A tryptophan on one helix of a bacterial universal stress protein is the most distinctive residue of the site considered here. Leucines, a methionine and alanines share its helix, and a second helix nearby carries a lysine and a histidine.

The target has this sequence: MSPKKIMVPLVPSAKDLKSVHYAMSLAERLSAHVYILQQADASGLDNPLSLWMGEALLDLINSARQAGLVVSHHITHRNLEEEIVGLVRDEGIDVLVFGDDDAAGERLVLQIKPLIPSQIIQVKGKDHINYLKEEDGAR

The starting design is a helical minibinder of 63 residues: SVDIMAMSKEELRKYLEELIKKHPEMRPYAKQILKWLEEEDDDSPWYLRFLKQVLVAMLRDFQ

In silico complex, binder last:
């Protein structure tokens, strides 16, 4: 059975890395590959917390790779919807994992939901996993 | 020397409170991290890990 592929889209309004940590834990259990798709946002340069959150993400990716996880990190400056759909198609992404995002993130999920075959999960906390879409047919 | 990643939630809270008390330059950021820690409902080890990683990044900048 080929490895499952888990994508974590990170919108600019993301306030934490719960989706990333969940995806890495899931990938450990499933021997899956993780694809982090980060939308670039220059507007946060005046807030040191945004920079430290970015550094925390890089440290987490490095730690995961040293632990043996296959992690890809993609940064895009363009439409996140188009990048998600393209990467799902080109890489065969099985699962999308979203965090507790704002209204823009919720709109993004509604827009991509009919366009992809992948399962969509939202992580709000350890015991708060919302299954927003089931996978279209087994592979 | 201090192993932030090994701290319990309560140890992290006390550490942040000490930063707020003793280090004016870190105070507004340590307050925000503490607010996030207190807003999270308990026993979220991976969220706790994230907050610790943010704190580590902050401390690196203030060395």
């Amino acid at each position: 059975m080929s490895p499952k592929k888990i994508m974590v889209p990170l919108v600019p309004s993301a306030k934490d890395l719960k989706s990333v940590h969940y995806a890495m834990s899931l990938a450990e259990r499933l021997s899956a590959h993780v694809y982090i798709l980060q939308q670039a946002d220059a507007s946060g340069l005046d807030n040191p917390l945004s920079l430290w959150m970015g550094e925390a993400l890089l440290d987490l990716i490095n730690s995961a790779r040293q632990a043996g996880l296959v992690v890809s990190h993609h940064i895009t400056h363009r439409n996140l919807e188009e990048e998600i759909v393209g990467l799902v198609r080109d890489e065969g992404i099985d699962v999308l994992v979203f965090g507790d995002d704002d209204a823009a993130g919720e709109r993004l999920v509604l827009q991509i939901k009919p366009l992809i075959p992948s399962q969509i999960i939202q992580v709000k906390g350890k015991d708060h996993i919302n299954y927003l879409k089931e996978e279209d047919g087994a592979r | 020397s201090v192993d932030i990643m090994a701290m319990s939630k309560e140890e992290l809270r006390k550490y942040l409170e000490e930063l707020i008390k003793k280090h004016p330059e870190m105070r507004p950021y340590a307050k925000q991290i503490l607010k996030w820690l207190e807003e999270e409902d308990d026993d979220s080890p991976w969220y706790l890990r994230f907050l610790k990683q943010v704190l580590v990044a902050m401390l690196r900048d203030f060395q």

All structures and outcomes described here come from computation, and none has been measured in the laboratory. Each variant makes one or more replacements in the working design, meaning the best binder design so far, and is compared with it.

What does p.Phe50Leu do in the binder's third helix?

It gives a poorer predicted binder. Phe50 rests against the target's Leu17 and Met53, and leucine keeps both neighbours while also reaching Asp16. Lost partners therefore do not explain the result, though a broad aromatic ring may fill this space better than a smaller, branched side chain. Phenylalanine stays.

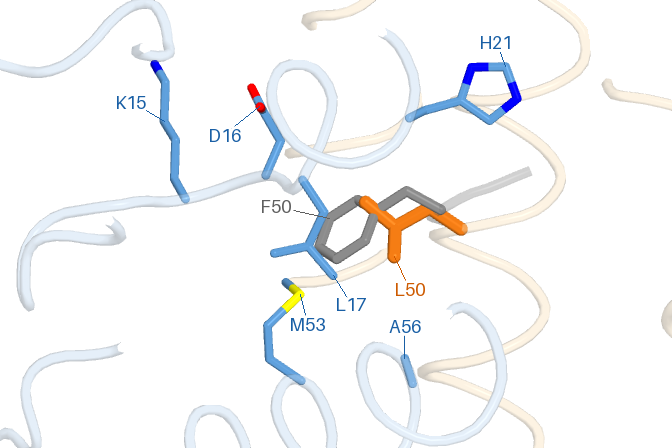
The site of p.Phe50Leu, with the old side chain in gray, the new one in orange and target residues, including Asp16, Leu17 and Met53, in blue. Here and below, any dashes link polar atoms that lie close in one sampled model; the discussion ignores those that don't recur across predictions.

How does p.Asp61Pro fare near the end of the same helix?

The variant is a much poorer predicted binder. Asp61 lies against the target's Trp52 and hydrogen-bonds to it, although it also sits near the like charge of target Glu55. With proline, no reliable bound arrangement emerges. Proline has no side-chain acceptor and lacks the backbone NH that a helix uses, so it may disturb both the bond and the local fold.

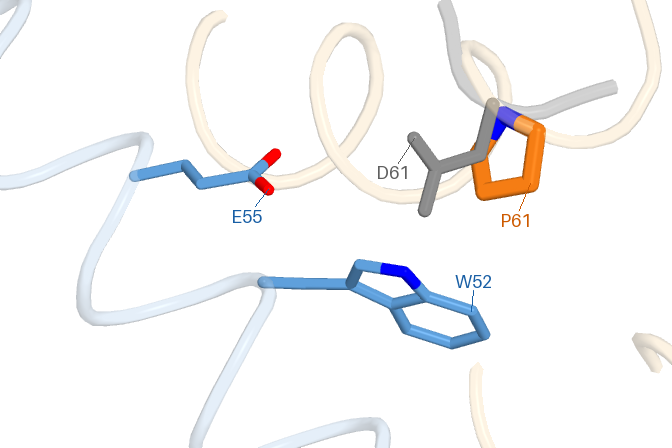
A close view of p.Asp61Pro with target Trp52 and Glu55.

What about p.Met58Tyr, one turn earlier?

This too is a far poorer predicted binder. Met58 presses against target Trp52, whereas the tyrosine variant cannot be placed on the target with confidence. A plausible reading is that flexible methionine adapts to the indole ring in a space where a rigid, bulkier ring does not fit.

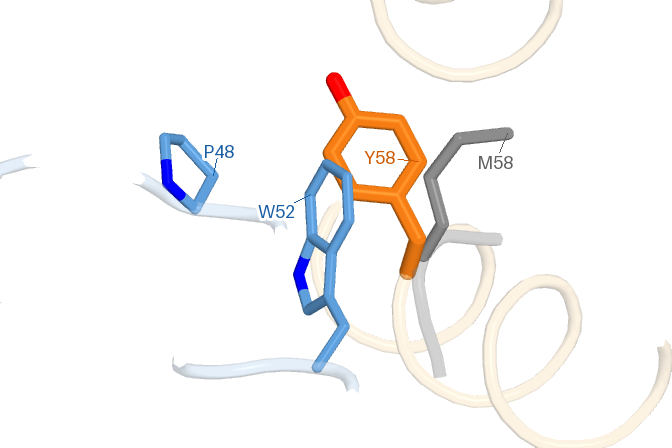
The p.Met58Tyr variant laid onto the working design's pose, beside target Pro48 and Trp52.

What happens with p.Tyr29Asp in the binder's second helix?

The result is a much poorer predicted binder. Tyr29 covers the target's Pro48, Leu49 and Trp52, a largely nonpolar patch. With aspartate, the modelled complex becomes uncertain. The short, charged side chain probably cannot cover that patch, and shielding its charge from water would be costly.

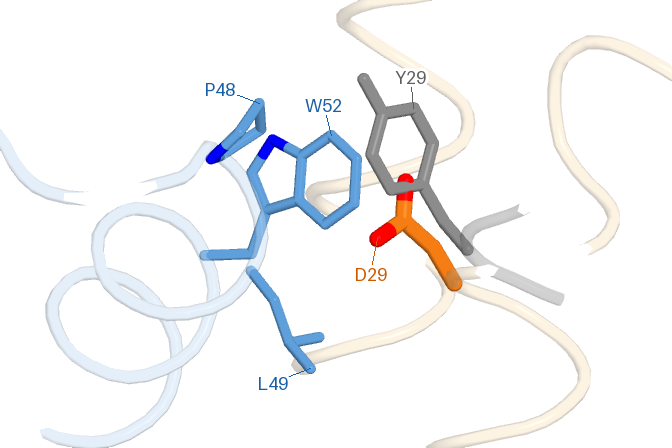
The replacement p.Tyr29Asp next to target Pro48, Leu49 and Trp52.

How does the design respond to p.Phe50Glu?

It becomes a far poorer predicted binder. The ring that met target Leu17 and Met53 is gone, and the binder has no dependable placement. The setback is larger than with leucine, which suggests that putting a charge among these hydrophobic residues costs more than changing the shape of a nonpolar side chain.

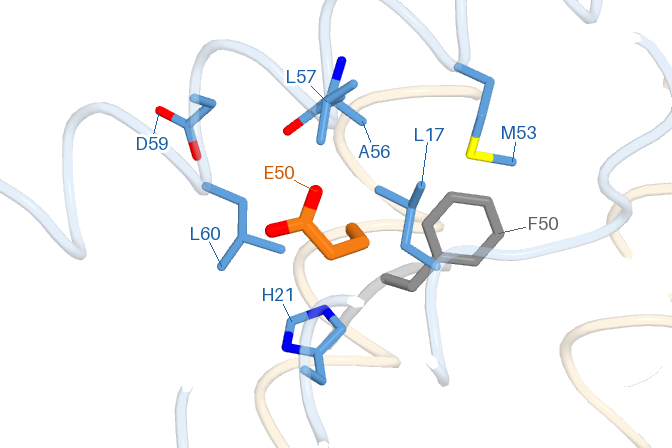
The surroundings of p.Phe50Glu, including target Leu17, His21, Met53 and Leu60.

What comes of p.Tyr29Glu, which puts a longer acid in the second helix?

A much poorer predicted binder comes of it. Where tyrosine lay over target Pro48, Leu49 and Trp52, glutamate leaves no trustworthy interface to inspect. Its extra methylene does not rescue the acid, so the difficulty seems to lie in the charge, the missing ring or both.

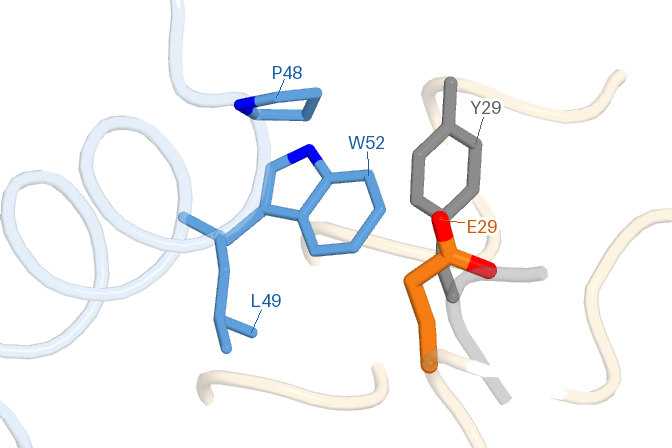
Target Pro48, Leu49 and Trp52 around p.Tyr29Glu.

What is the effect of p.Asp61Ala?

This variant is a poorer predicted binder. Alanine removes the negative charge near target Glu55, but also the group that hydrogen-bonds to target Trp52, and the binding geometry becomes doubtful. Since alanine suits helices well, the result hints that aspartate's interaction with the tryptophan outweighs any repulsion.

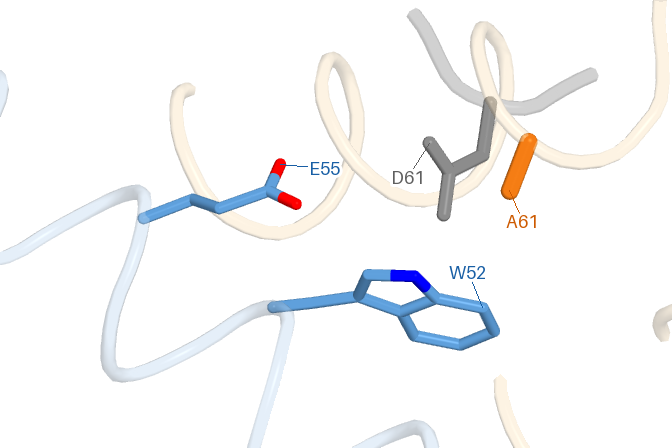
The replacement p.Asp61Ala beside target Trp52 and Glu55.

Where does p.Trp46Lys, early in the third helix, lead?

It leads to a far poorer predicted binder. In the starting design, Trp46 leans on the target's His21, and with lysine no convincing complex is found. A thin, charged chain probably cannot stand in for the wide, flat surface of an indole.

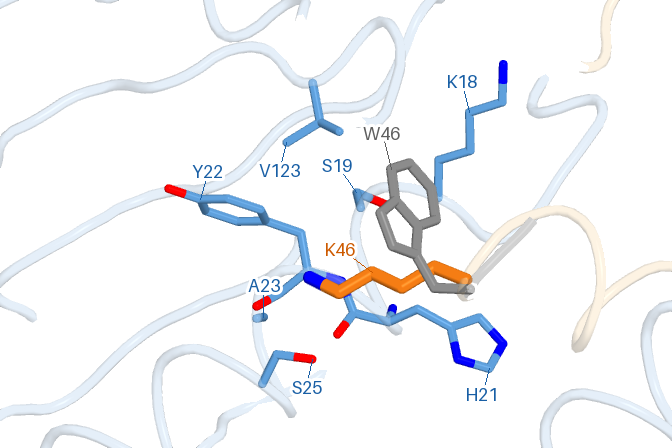
The p.Trp46Lys variant overlaid on the working design's pose, near target Lys18, His21, Tyr22 and Ser25.

What do p.Trp46Asp and p.Met58Leu do together?

They make a much poorer predicted binder. The pair alters both ends of the third helix, where Trp46 meets target His21 and Met58 meets target Trp52, and the binder's position is left unresolved. Losing the tryptophan could be enough, judging by the lysine variant, but the effect of leucine cannot be separated out. Neither replacement is kept.

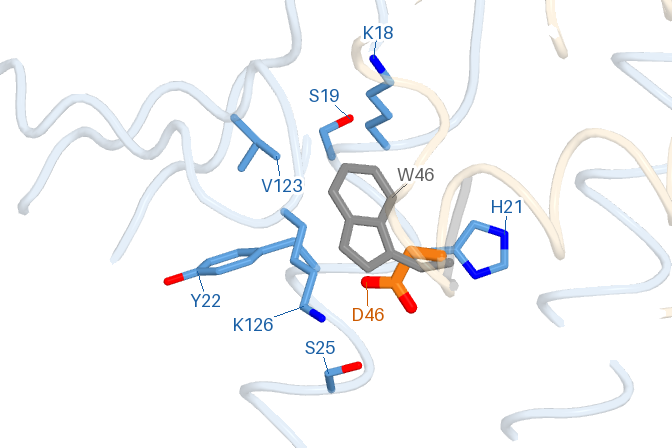
The replacement p.Trp46Asp, with the variant laid onto the working design's pose, near target Lys18, His21 and Ser25.

How does p.Phe50His compare with the working design?

It is a poorer predicted binder. Histidine keeps target Leu17 but exchanges Met53 for Ala56 and Leu60. Elsewhere, binder Trp46 gains target Ala67 and binder Val54 gains target Ala56, while binder Tyr29 loses target Leu49. A ring alone appears insufficient, perhaps because imidazole is smaller and more polar than phenyl.

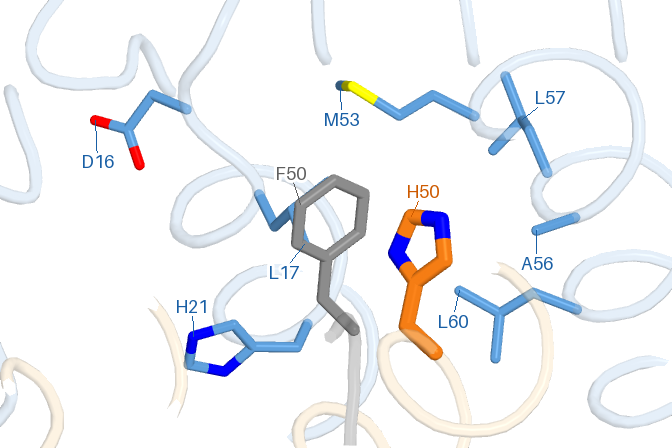
A close view of p.Phe50His among target Leu17, Met53, Ala56 and Leu60.

What follows from p.Asp61Gln?

The design becomes a poorer predicted binder. Glutamine can form hydrogen bonds and has no charge to oppose target Glu55, yet it yields no reliable model of the complex. The bond to target Trp52 may depend on aspartate's shorter reach or its stronger, charged acceptor. The starting sequence remains the working design.

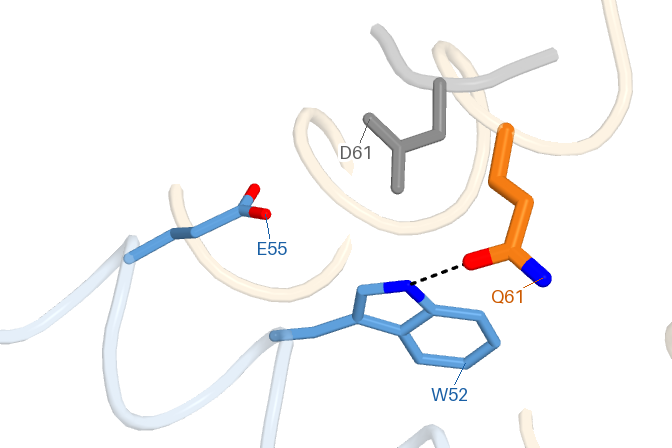
Target Trp52 and Glu55 alongside p.Asp61Gln.

What happens with p.Tyr47Glu, near the start of the third helix?

The variant is a much better predicted binder. Tyr47 lay against the target's Asp16 and Lys18, whereas glutamate forms a salt bridge with that lysine and rests against target His21. Binder Phe50 also gains His21, although binder Tyr29 loses target Leu49 and binder Ala57 loses target Glu55. The likely benefit is that this acid has a positive partner, which the nonpolar patches facing binder positions 29 and 50 do not offer. The variant becomes the working design.

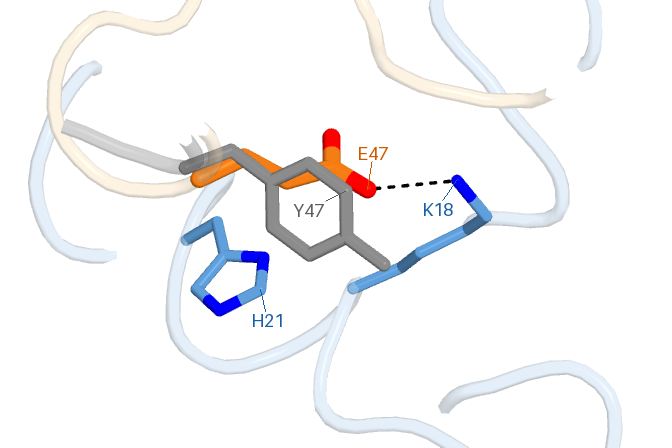
The replacement p.Tyr47Glu with target Lys18 and His21, the old binder laid onto the new pose.

How do p.Glu40Asp, in the loop before the third helix, and p.Phe50Gly fare together?

They give a poorer predicted binder. The loop residue merely trades a glancing contact with target Lys18 for one with Lys126. Phe50 now nestles among target Leu17, His21, Met53 and Ala56, while glycine only grazes His21, Ala56 and Leu60. Binder Trp46 also loses target Leu60, and binder Ala57 regains target Glu55. The missing ring is the likelier cause, though the pairing leaves that unproven, and both replacements are dropped.

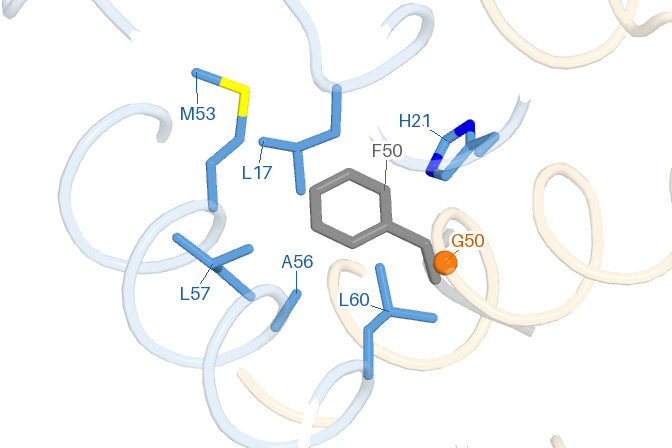
The site of p.Phe50Gly, with target Leu17, His21, Met53, Ala56 and Leu60.

What does p.Tyr29Glu do now that the binder carries Glu47?

It again makes a far poorer predicted binder. This time the contacts can be compared: tyrosine touches target Pro48 and Trp52, and glutamate retains only Trp52. A salt bridge elsewhere apparently cannot compensate for poor coverage of this nonpolar patch.

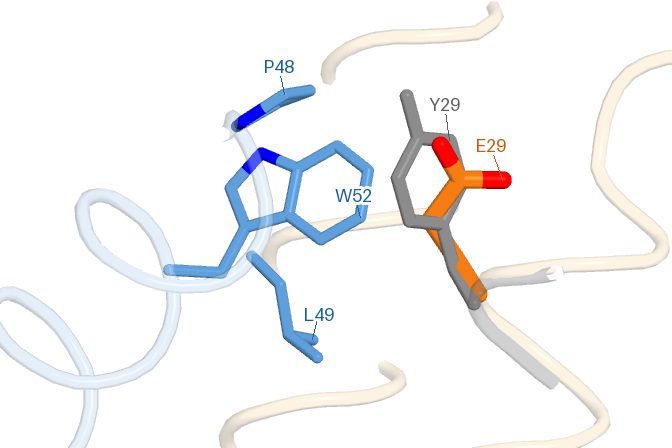
The replacement p.Tyr29Glu in the Glu47 design, with target Pro48, Leu49 and Trp52.

What comes of combining p.Glu40Met in the loop with p.Gln53Leu in the third helix?

The combination is a better predicted binder. Methionine only brushes target Lys18, as glutamate did. Leucine keeps glutamine's contacts with target Ala56 and Asp59 and adds Leu60. Nearby, binder Phe50 reaches target Leu60 and binder Val54 reaches target Ala56, while binder Arg49 loses its packing against target Ser63. In the loop, binder Asp41 gains a hydrogen bond to the backbone of target Lys126.

Leucine plausibly extends the hydrophobic face of the helix, but the loop replacement may help indirectly, so neither can take sole credit. Both are carried into the working design.

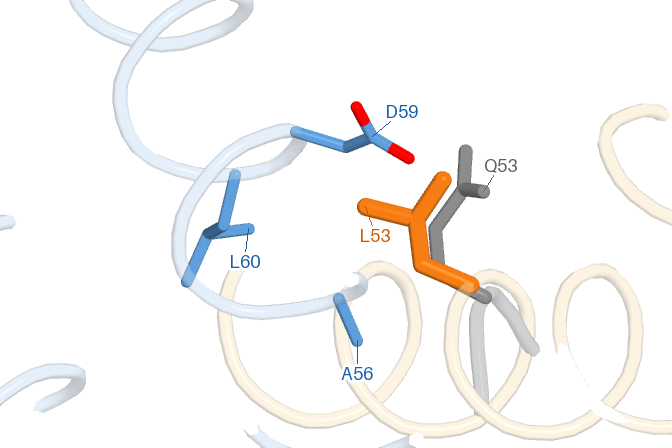
The replacement p.Gln53Leu against target Ala56, Asp59 and Leu60.

What is the joint effect of p.Asp43Asn in the loop and p.Glu47Asp?

The outcome is a much poorer predicted binder. Glu47 bridges to target Lys18 and lies against His21, but aspartate scarcely reaches the lysine. Asn43 has no steady partner where aspartate skimmed target Lys126, and binder Asp41 loses its bond to that residue's backbone. The shorter acid at position 47 probably lacks the necessary reach, although the loop replacement may share the blame. Neither is retained.

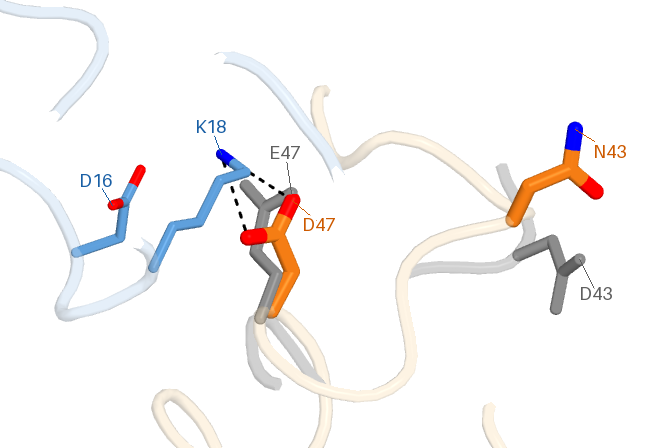
The replacements p.Glu47Asp and p.Asp43Asn with target Asp16 and Lys18, the old binder laid onto the new pose.

How does the working design respond to p.Glu47Tyr, which restores the starting residue?

It becomes a poorer predicted binder. Tyrosine touches target Lys18 and His21 and hydrogen-bonds to the backbone of target Asp16, but the salt bridge disappears. So do the backbone hydrogen bond from binder Glu39 to Lys18 and the contact of binder Phe50 with His21. New packing of binder Trp46 and Arg49 against target Ala67 and Ser63, respectively, does not make up the difference. This single replacement supports the inference that charge pairing matters here, and Glu47 stays.

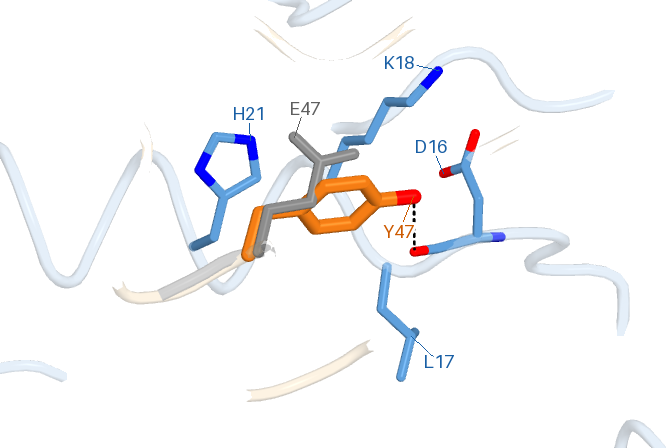
The replacement p.Glu47Tyr among target Asp16, Leu17, Lys18 and His21.

Which design comes out best overall?

It is the one carrying p.Glu40Met, p.Tyr47Glu and p.Gln53Leu, a much better predicted binder than the start, with a confidently modelled interface.

Its sequence is: SVDIMAMSKEELRKYLEELIKKHPEMRPYAKQILKWLEEMDDDSPWELRFLKLVLVAMLRDFQ

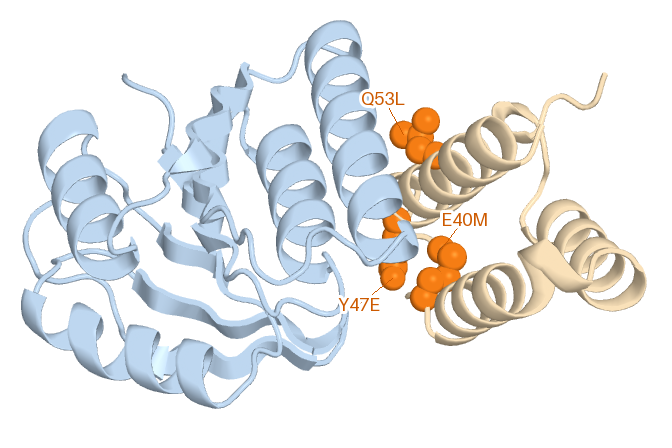
The whole final complex, with the target in pale blue, the binder in pale orange and the side chains that differ from the start as orange spheres.

What does this target want from a binder?

The predictions favor close, mostly nonpolar packing around target Trp52, supplied by binder Tyr29, Ala57, Met58 and Phe62, with a hydrogen bond from Asp61. Aspartate is preferred there over proline, alanine and glutamine. In the middle of the site, they favor phenylalanine at binder position 50, against target Leu17, His21, Met53, Ala56 and Leu60. Binder Leu53 suits the adjoining surface, though it is tested only alongside Met40.

At the other end, the predictions favor tryptophan at binder position 46, which in the final model spans both target helices and hydrogen-bonds to target Glu28. Beside it, position 47 does best with an acid long enough to pair with target Lys18. Salt bridges from binder Asp41 to that lysine and from binder Arg60 to target Glu55 border the interface, but neither is tested directly.

The computed outcomes argue against acids at binder positions 29 and 50, smaller side chains at 50, charged substitutes for Trp46, tyrosine at 58 and proline at 61. Overall, they favor keeping large hydrophobic side chains over the nonpolar surface and placing charge where it can reach a partner.